Designing a nanobody against FeoA

The binder in this study covered a surface of the bacterial iron transport protein FeoA formed by the end of a helix and the neighbouring loops and strands. This patch offered hydrophobic side chains, an aspartate and exposed backbone groups. All structures and changes in binding came from computer modelling, and none was measured.

Target sequence: MSENHSVDEATLSLDELPCNVKAVIAHVRGEGALQQKFLDMGFIPGVEIEKVRSAPLLDPIQVQVLGYYVSMRRQEAKMLEVRRVAP

Starting nanobody: QVQLVESGGGLVQAGGTLKLSCAASGSLSSMNLVAWYRQAPGKQRELVASITRLDVPYYADSVKGRFTISKDNAENTLYLRMNSLKPEDTAVYYCKALRVRNGRELTYWGQGTQVTVSS

Modelled complex:
Amino acid sequence: MSENHSVDEATLSLDELPCNVKAVIAHVRGEGALQQKFLDMGFIPGVEIEKVRSAPLLDPIQVQVLGYYVSMRRQEAKMLEVRRVAP
Amino acid sequence: QVQLVESGGGLVQAGGTLKLSCAASGSLSSMNLVAWYRQAPGKQRELVASITRLDVPYYADSVKGRFTISKDNAENTLYLRMNSLKPEDTAVYYCKALRVRNGRELTYWGQGTQVTVSS
């Protein structure tokens, strides 16, 4: 990795990430079909993501990953651990 | 359309090494994600390793430390070096490329190459 930013060491779930805040995938929880689905779509450790829908009660949420958009349920988003990228 | 052609599979004894290649007919550097998958008889296809356009690699736990993914953008070729092979690695290995344009994704698959690891 050539990234030199101080990454916030605190890990949070994607569900908890504020909208319009960039983060990096730290870990994909689980061992089942949902984990495999996320890995297939590019939710892998080290990849940058951003939650792009801002309404606090909106479910599903929309996430930008690898330049495209993915909608997921908030419960699914809890499986994705992320670290914020400093602005 | 991008075509992906895998090669380098074959029969190898346990503990051995193989290097798989995936030749792309288009620019590999324009792909947002390139990956190796495998499918053993009677099992679902599974992700083995991937690498992003920014060279961020991922490895499945079952191959971590034994397999290395790499790409050569000048040769438009994706590689998988497989060391310390086990009978459990026996499968057809597939190359996948994902390209994103205008917020839309396109996925390309190769036809696969057989890897057989004998005990």
């Amino acid at each position: 990795m050539s990234e030199n930013h101080s990454v916030d060491e605190a890990t949070l779930s994607l569900d908890e990430l504020p909208c319009n805040v960039k983060a990096v995938i730290a870990h994909v929880r689980g061992e089942g079909a949902l984990q495999q689905k996320f890995l297939d779509m590019g939710f892998i450790p080290g990849v940058e993501i951003e939650k792009v829908r801002s309404a606090p009660l909106l479910d599903p949420i929309q996430v930008q990953v690898l330049g495209y958009y993915v909608s997921m349920r908030r419960q699914e988003a809890k499986m994705l651990e992320v670290r914020r990228v400093a602005p | 359309q991008v075509q992906l052609v895998e090669s380098g599979g074959g029969l190898v004894q346990a503990g051995g090494t193989l290097k798989l290649s995936c030749a792309a007919s288009g620019s590999l550097s324009s792909m947002n994600l390139v990956a190796w998958y495998r499918q053993a008889p009677g099992k679902q296809r599974e992700l083995v390793a991937s690498i992003t356009r920014l060279d961020v690699p991922y490895y499945a736990d079952s191959v971590k430390g034994r397999f290395t993914i790499s790409k050569d953008n000048a040769e438009n070729t994706l590689y998988l070096r497989m060391n310390s092979l086990k009978p459990e690695d026996t499968a057809v290995y597939y190359c996948k490329a994902l390209r994103v344009r205008n917020g839309r994704e396109l996925t390309y698959w190769g036809q696969g190459t057989q890897v057989t690891v004998s005990s």

Residues are numbered sequentially along each chain, without an antibody numbering scheme. Each variant was made from and compared with the best design so far, called the parent sequence. All substitutions were in the binder.

1. N32Y replaced an asparagine in CDR1 that hydrogen-bonded to the backbone of target Leu66. Against the parent sequence, the variant was predicted to bind far more weakly. It could not be placed reliably on the target, perhaps because a rigid ring was too bulky beside this loop.

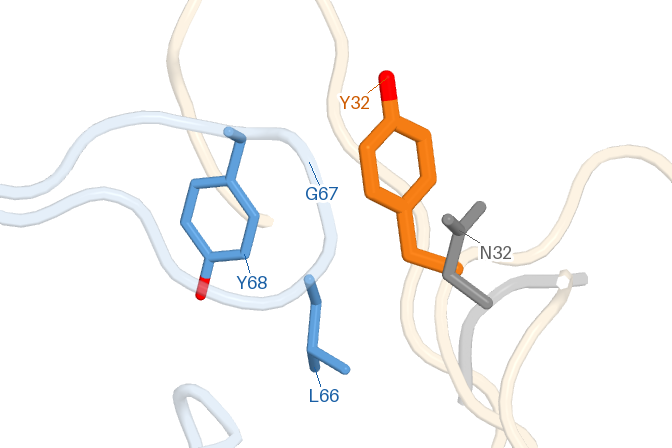
N32Y, with the old side chain in gray, the new one in orange and target Leu66, Gly67 and Tyr68 in blue. Dashes in these pictures mark polar contacts in a single prediction; the text goes by what most predictions agree on, which may be fewer bonds.

2. V56L/L98A changed a CDR2 valine resting on target Gly46 and a CDR3 leucine that grazed target Tyr68. With both in place, the binder matched the parent sequence in predicted binding. It docked differently, however, with Leu56 against target Tyr68 and Ala98 brushing target Ile44, so the tie said little about either original site. The parent sequence was kept.

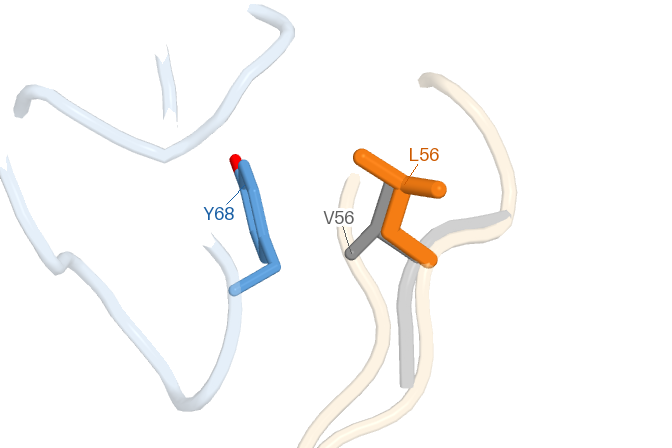
V56L near target Tyr68, with the old binder laid onto the new pose.

3. N32R/G103L replaced the asparagine bonded to target Leu66 and a CDR3 glycine that skimmed target Gly67, Tyr68 and Tyr69. The model rated this variant indistinguishable from the parent sequence, and it was not adopted. Arg32 kept the backbone bond and also lay against Leu66, while Leu103 met Tyr69. A long side chain apparently fitted at position 32 if it was flexible.

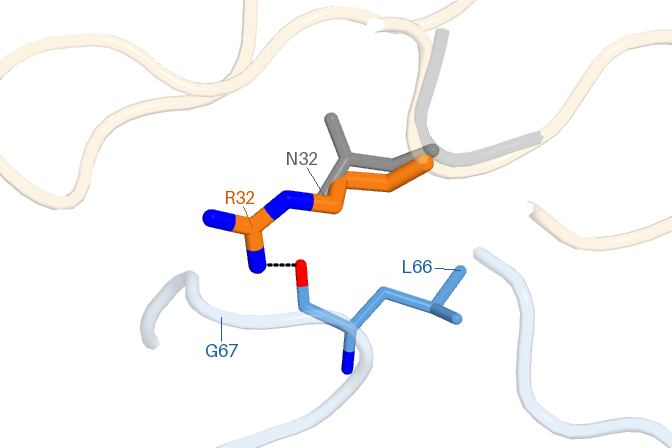
N32R beside target Leu66 and Gly67.

4. Y58L/E105I replaced a CDR2 tyrosine covering target Ile44 and Pro45 and a CDR3 glutamate lying against target Tyr68. This variant was expected to bind much worse, and no dependable complex emerged. Two separate parts of the interface had changed, so neither substitution could be blamed alone.

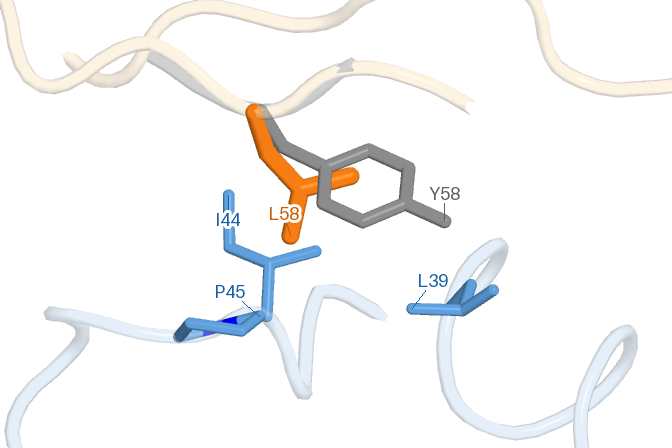
Y58L near target Leu39, Ile44 and Pro45, with the variant laid onto the earlier pose.

5. P57I/G103H changed a CDR2 proline at the edge of target Pro45 and the glycine skimming target Gly67 to Tyr69. Relative to the parent sequence, predicted binding was tighter, and both substitutions were carried forward. Ile57 made no lasting contact, whereas His103 hydrogen-bonded to the Gly67 backbone and rested on Tyr69. A polar ring plausibly suited that site, but removing the proline could also have helped by relaxing CDR2.

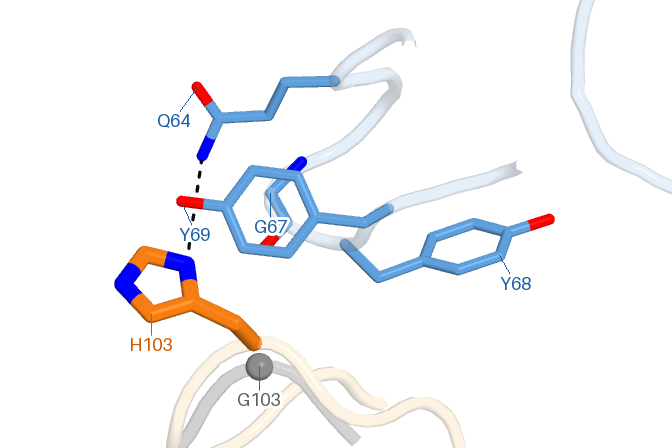
G103H among target Gln64, Gly67, Tyr68 and Tyr69.

6. R104G removed a CDR3 side chain that only brushed target Tyr68. With glycine there, the binder fell far below the parent sequence in predicted binding. Gly104 had no persistent contact, and the neighbouring His103 lost its bond to target Gly67. Glycine allows more backbone conformations, so it may have loosened the loop.

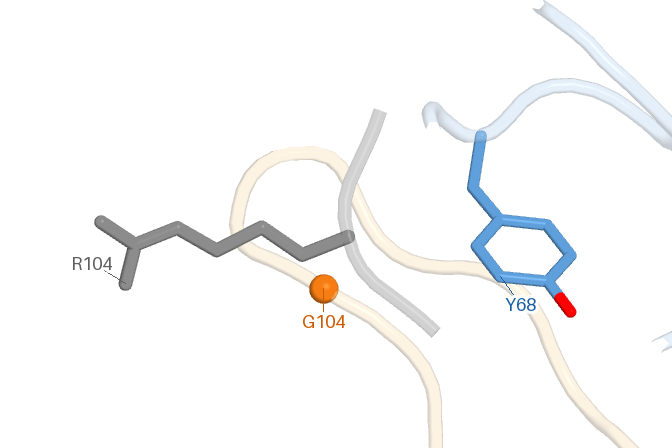
R104G beside target Tyr68.

7. V56E/R104M replaced the valine on target Gly46 and the same arginine near target Tyr68. The variant was predicted to bind more loosely than the parent sequence. Glu56 only grazed Gly46, and Met104 made no consistent contact. A carboxylate probably suited this largely nonpolar spot poorly, although losing Arg104 could also have contributed.

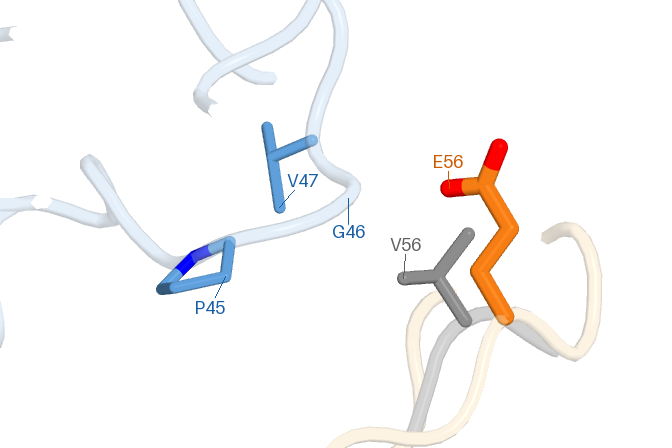
V56E near target Pro45, Gly46 and Val47.

8. E105R reversed the charge of the CDR3 residue lying against target Tyr68. This variant was expected to bind better, and it became the parent sequence. Arg105 still lay against Tyr68 and now also hydrogen-bonded to it. That bond probably helped, and a positive charge may have been more welcome in the vicinity of target Asp40.

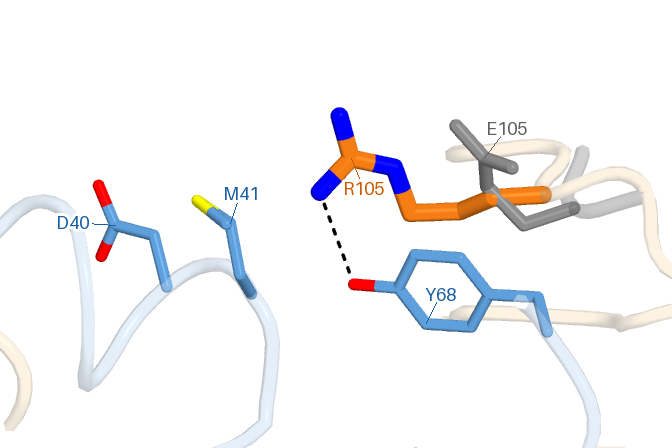
E105R with target Asp40, Met41 and Tyr68.

9. V56P/Y58N changed two CDR2 residues, the valine on target Gly46 and the tyrosine over target Ile44 and Pro45. Compared with the parent sequence, modelled binding was far weaker, and the variant found no convincing pose. Proline could have distorted the backbone, and asparagine offered little of the tyrosine's broad hydrophobic surface.

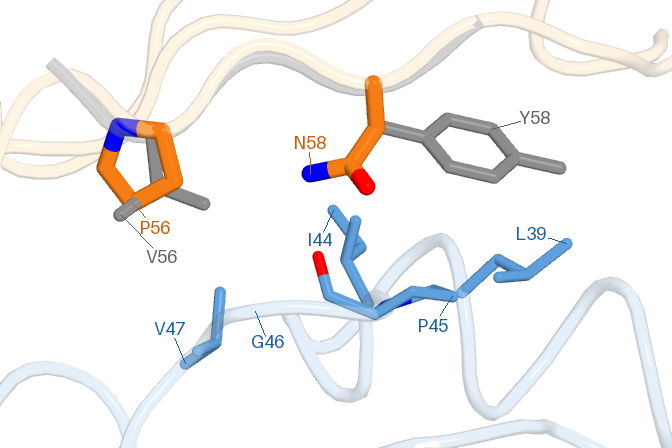
V56P/Y58N near target Leu39 and Ile44 to Val47, with the variant laid onto the earlier pose.

10. L98I/V100F altered a leucine lightly contacting target Asp40 and Leu66 and a CDR3 valine seated on target Gly67 and Tyr68. With these in place, the binder did much worse in the prediction. Ile98 grazed Asp40, Phe100 met Leu66 and Tyr68, and binder Lys96 gained a salt bridge to Asp40. However, hydrogen bonds from binder His103 to Gly67 and from the binder Leu47 backbone to target Gln36 disappeared. The larger ring may have displaced the loop.

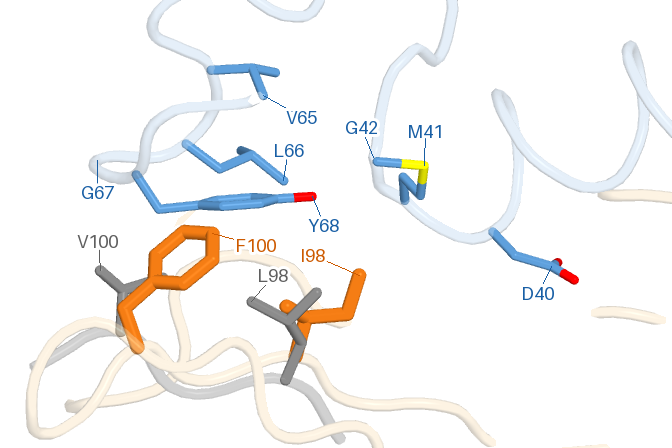
L98I/V100F with target Asp40 to Gly42 and Val65 to Tyr68.

11. V56W/K96F replaced the valine on target Gly46 and a CDR3 lysine hydrogen-bonded to the backbone of target Asp40. The model marked this variant as far looser than the parent sequence. Trp56 found no stable contact, and Phe96, unable to donate a side-chain hydrogen bond, merely brushed Asp40. Binder Tyr37 stopped resting on Asp40, and the bonds to target Gln36 and Gly67 were lost. New nonpolar contacts with target Met41 and Ile44 apparently did not compensate.

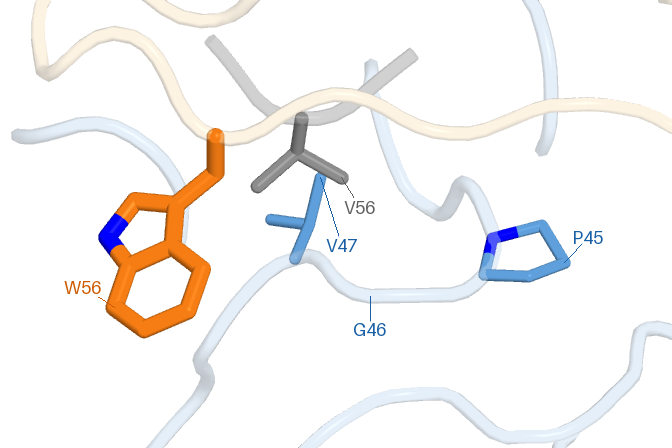
V56W near target Pro45, Gly46 and Val47.

12. Y58L/H103T replaced the tyrosine over target Ile44 and Pro45 and the histidine engaging target Gly67 and Tyr69. The variant was expected to bind much worse, with no trustworthy docking. Every variant so far without Tyr58 had fared this way, which cast suspicion on the loss of its ring, though each had carried a second substitution.

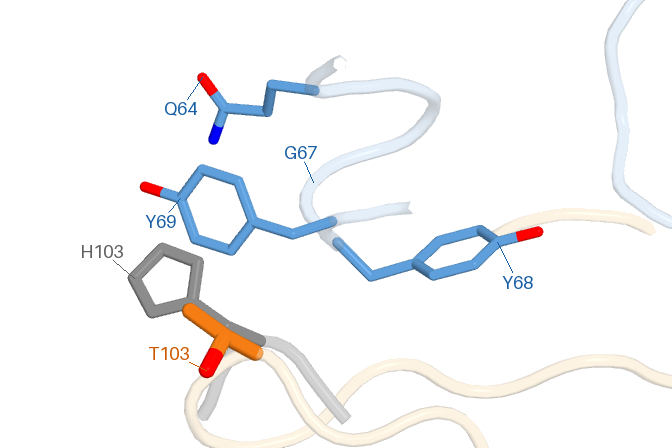
H103T among target Gln64, Gly67, Tyr68 and Tyr69.

13. T52V exchanged a hydroxyl for a methyl on a CDR2 residue in marginal contact with target Val47 and Leu66. Against the parent sequence, predicted binding was far weaker. Val52 actually sat more snugly on Val47, so the contacts did not explain the loss. The hydroxyl may have supported the shape of CDR2.

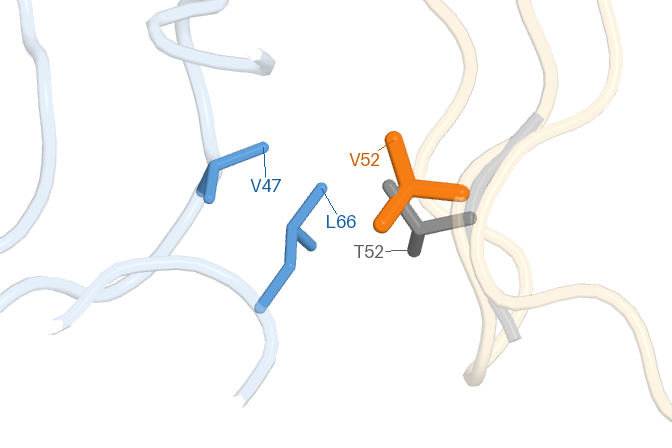
T52V beside target Val47 and Leu66.

14. H103G removed the histidine that bonded to target Gly67 and rested on target Tyr69. With glycine restored, the binder matched the parent sequence in predicted binding, and His103 was retained. Gly103 only skimmed the target, so the histidine's contacts seemed to add little here. The gain in variant 5 may therefore have owed more to Ile57, although Arg105 had since changed the background.

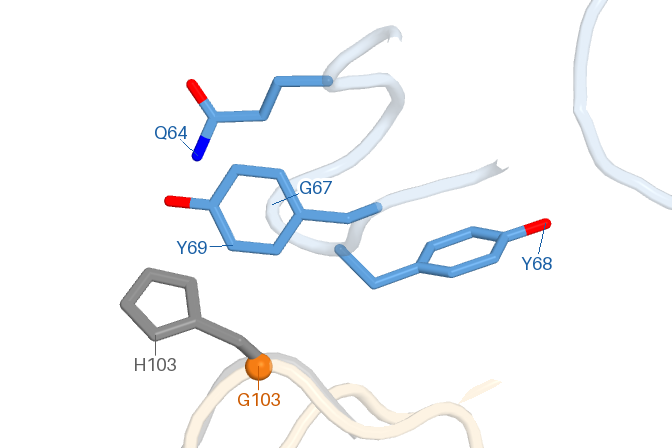
H103G among target Gln64, Gly67, Tyr68 and Tyr69.

15. L98N/R105I replaced the leucine near target Asp40 and Leu66 and the arginine bonded to target Tyr68. The variant was predicted to bind far more loosely, and no reliable pose was found. Isoleucine could not supply the arginine's hydrogen bond, while asparagine brought a polar group near Leu66. Either could have mattered.

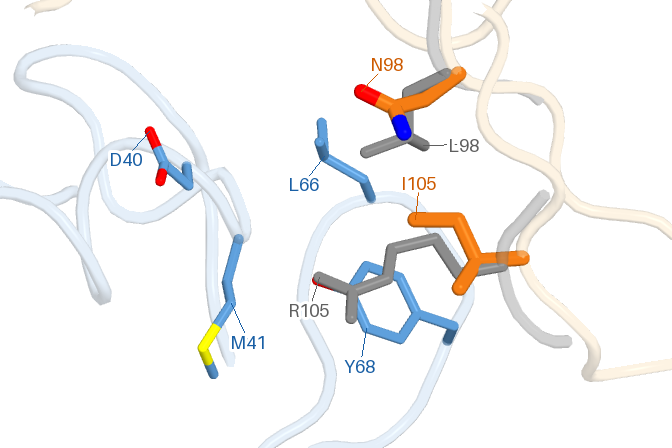
L98N/R105I near target Asp40, Met41, Leu66 and Tyr68, with the variant laid onto the earlier pose.

16. N32A/T107D changed the asparagine bonded to target Leu66 and a CDR3 threonine with no regular target contact. This variant was expected to bind better and became the parent sequence. Ala32 only brushed Leu66, and Asp107 stayed clear of the target. Binder Thr52 settled onto Leu66, and binder Val56 onto target Ile44 and Val47, while contacts from binder Leu47 to target Gln36 and Ile44 and from binder Tyr58 to target Pro45 lapsed. The smaller alanine may have let CDR2 approach more closely, but neither substitution was tested alone.

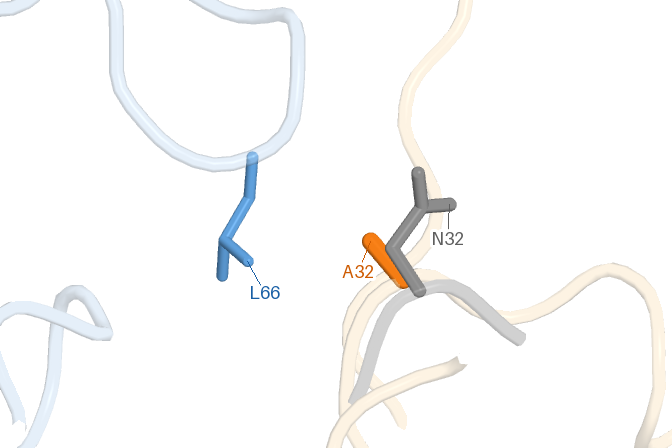
N32A beside target Leu66.

17. Y58G/K96L removed the tyrosine, now covering target Leu39 and Ile44, and the lysine bonded to target Asp40. Relative to the parent sequence, modelled binding was far weaker. The binder shifted, leaving Gly58 near target Leu66 to Tyr68 and Leu96 without a lasting partner. Binder Leu47 lost target Leu39, and binder Val56 lost target Ile44 and Val47. One or both of the original residues had probably anchored the pose.

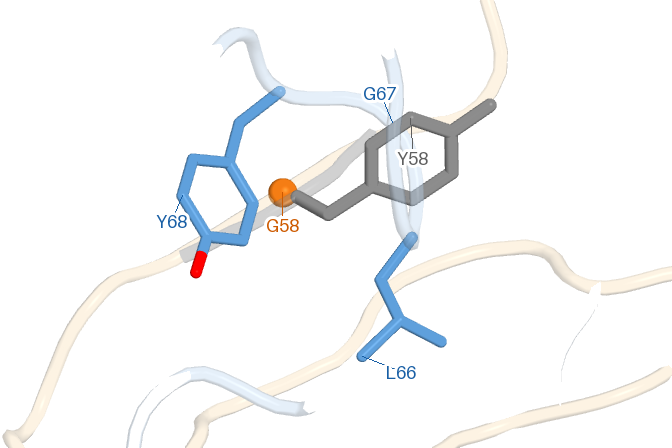
Y58G near target Leu66, Gly67 and Tyr68, with the old binder laid onto the new pose.

18. R105Y replaced the arginine that lay against target Tyr68 and hydrogen-bonded to it. With tyrosine in place, the binder underperformed the parent sequence in the prediction. Tyr105 kept the packing but not the bond, suggesting that the arginine's bond or charge was what set it apart.

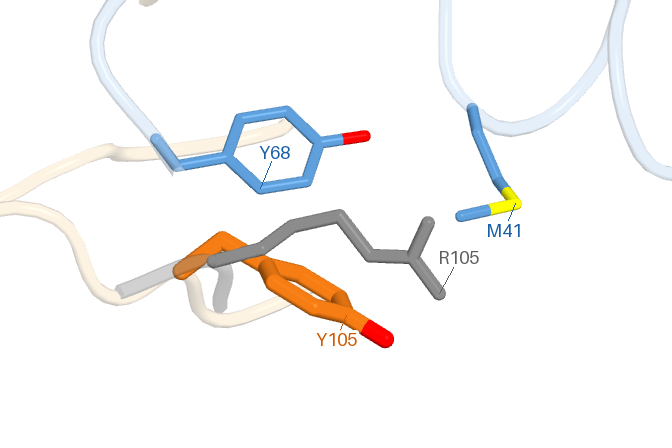
R105Y with target Met41 and Tyr68.

The best design was variant 16, carrying N32A/P57I/G103H/E105R/T107D. It was predicted to bind far better than the starting nanobody, with a confidently modelled interface.

Final sequence: QVQLVESGGGLVQAGGTLKLSCAASGSLSSMALVAWYRQAPGKQRELVASITRLDVIYYADSVKGRFTISKDNAENTLYLRMNSLKPEDTAVYYCKALRVRNHRRLDYWGQGTQVTVSS

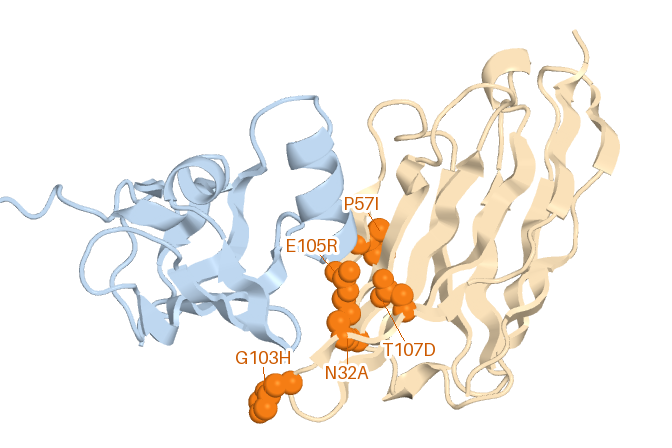
The final complex, with the target in pale blue, the binder in pale orange and side chains that differ from the start as orange spheres.

The predictions favored hydrophobic cover for target Leu39, Ile44, Gly46 and Val47, supplied by binder Leu47, a compact Val56 and an aromatic Tyr58. At target Asp40 they favored hydrogen-bond donors, binder Tyr37 and Lys96. Support for positions 56, 58 and 96 came only from paired substitutions. Target Leu66 was met by binder Leu33 and Thr52, with room for a small residue at position 32. Target Tyr68 was met by binder Leu98, Val100 and, most clearly beneficial, Arg105, whereas His103 appeared optional.

The predictions disfavored tyrosine at binder positions 32 and 105, valine at 52 and glycine at 104. They also cautioned against giving up Tyr58 or Lys96, and against assuming that extra hydrophobic contact would improve predicted binding.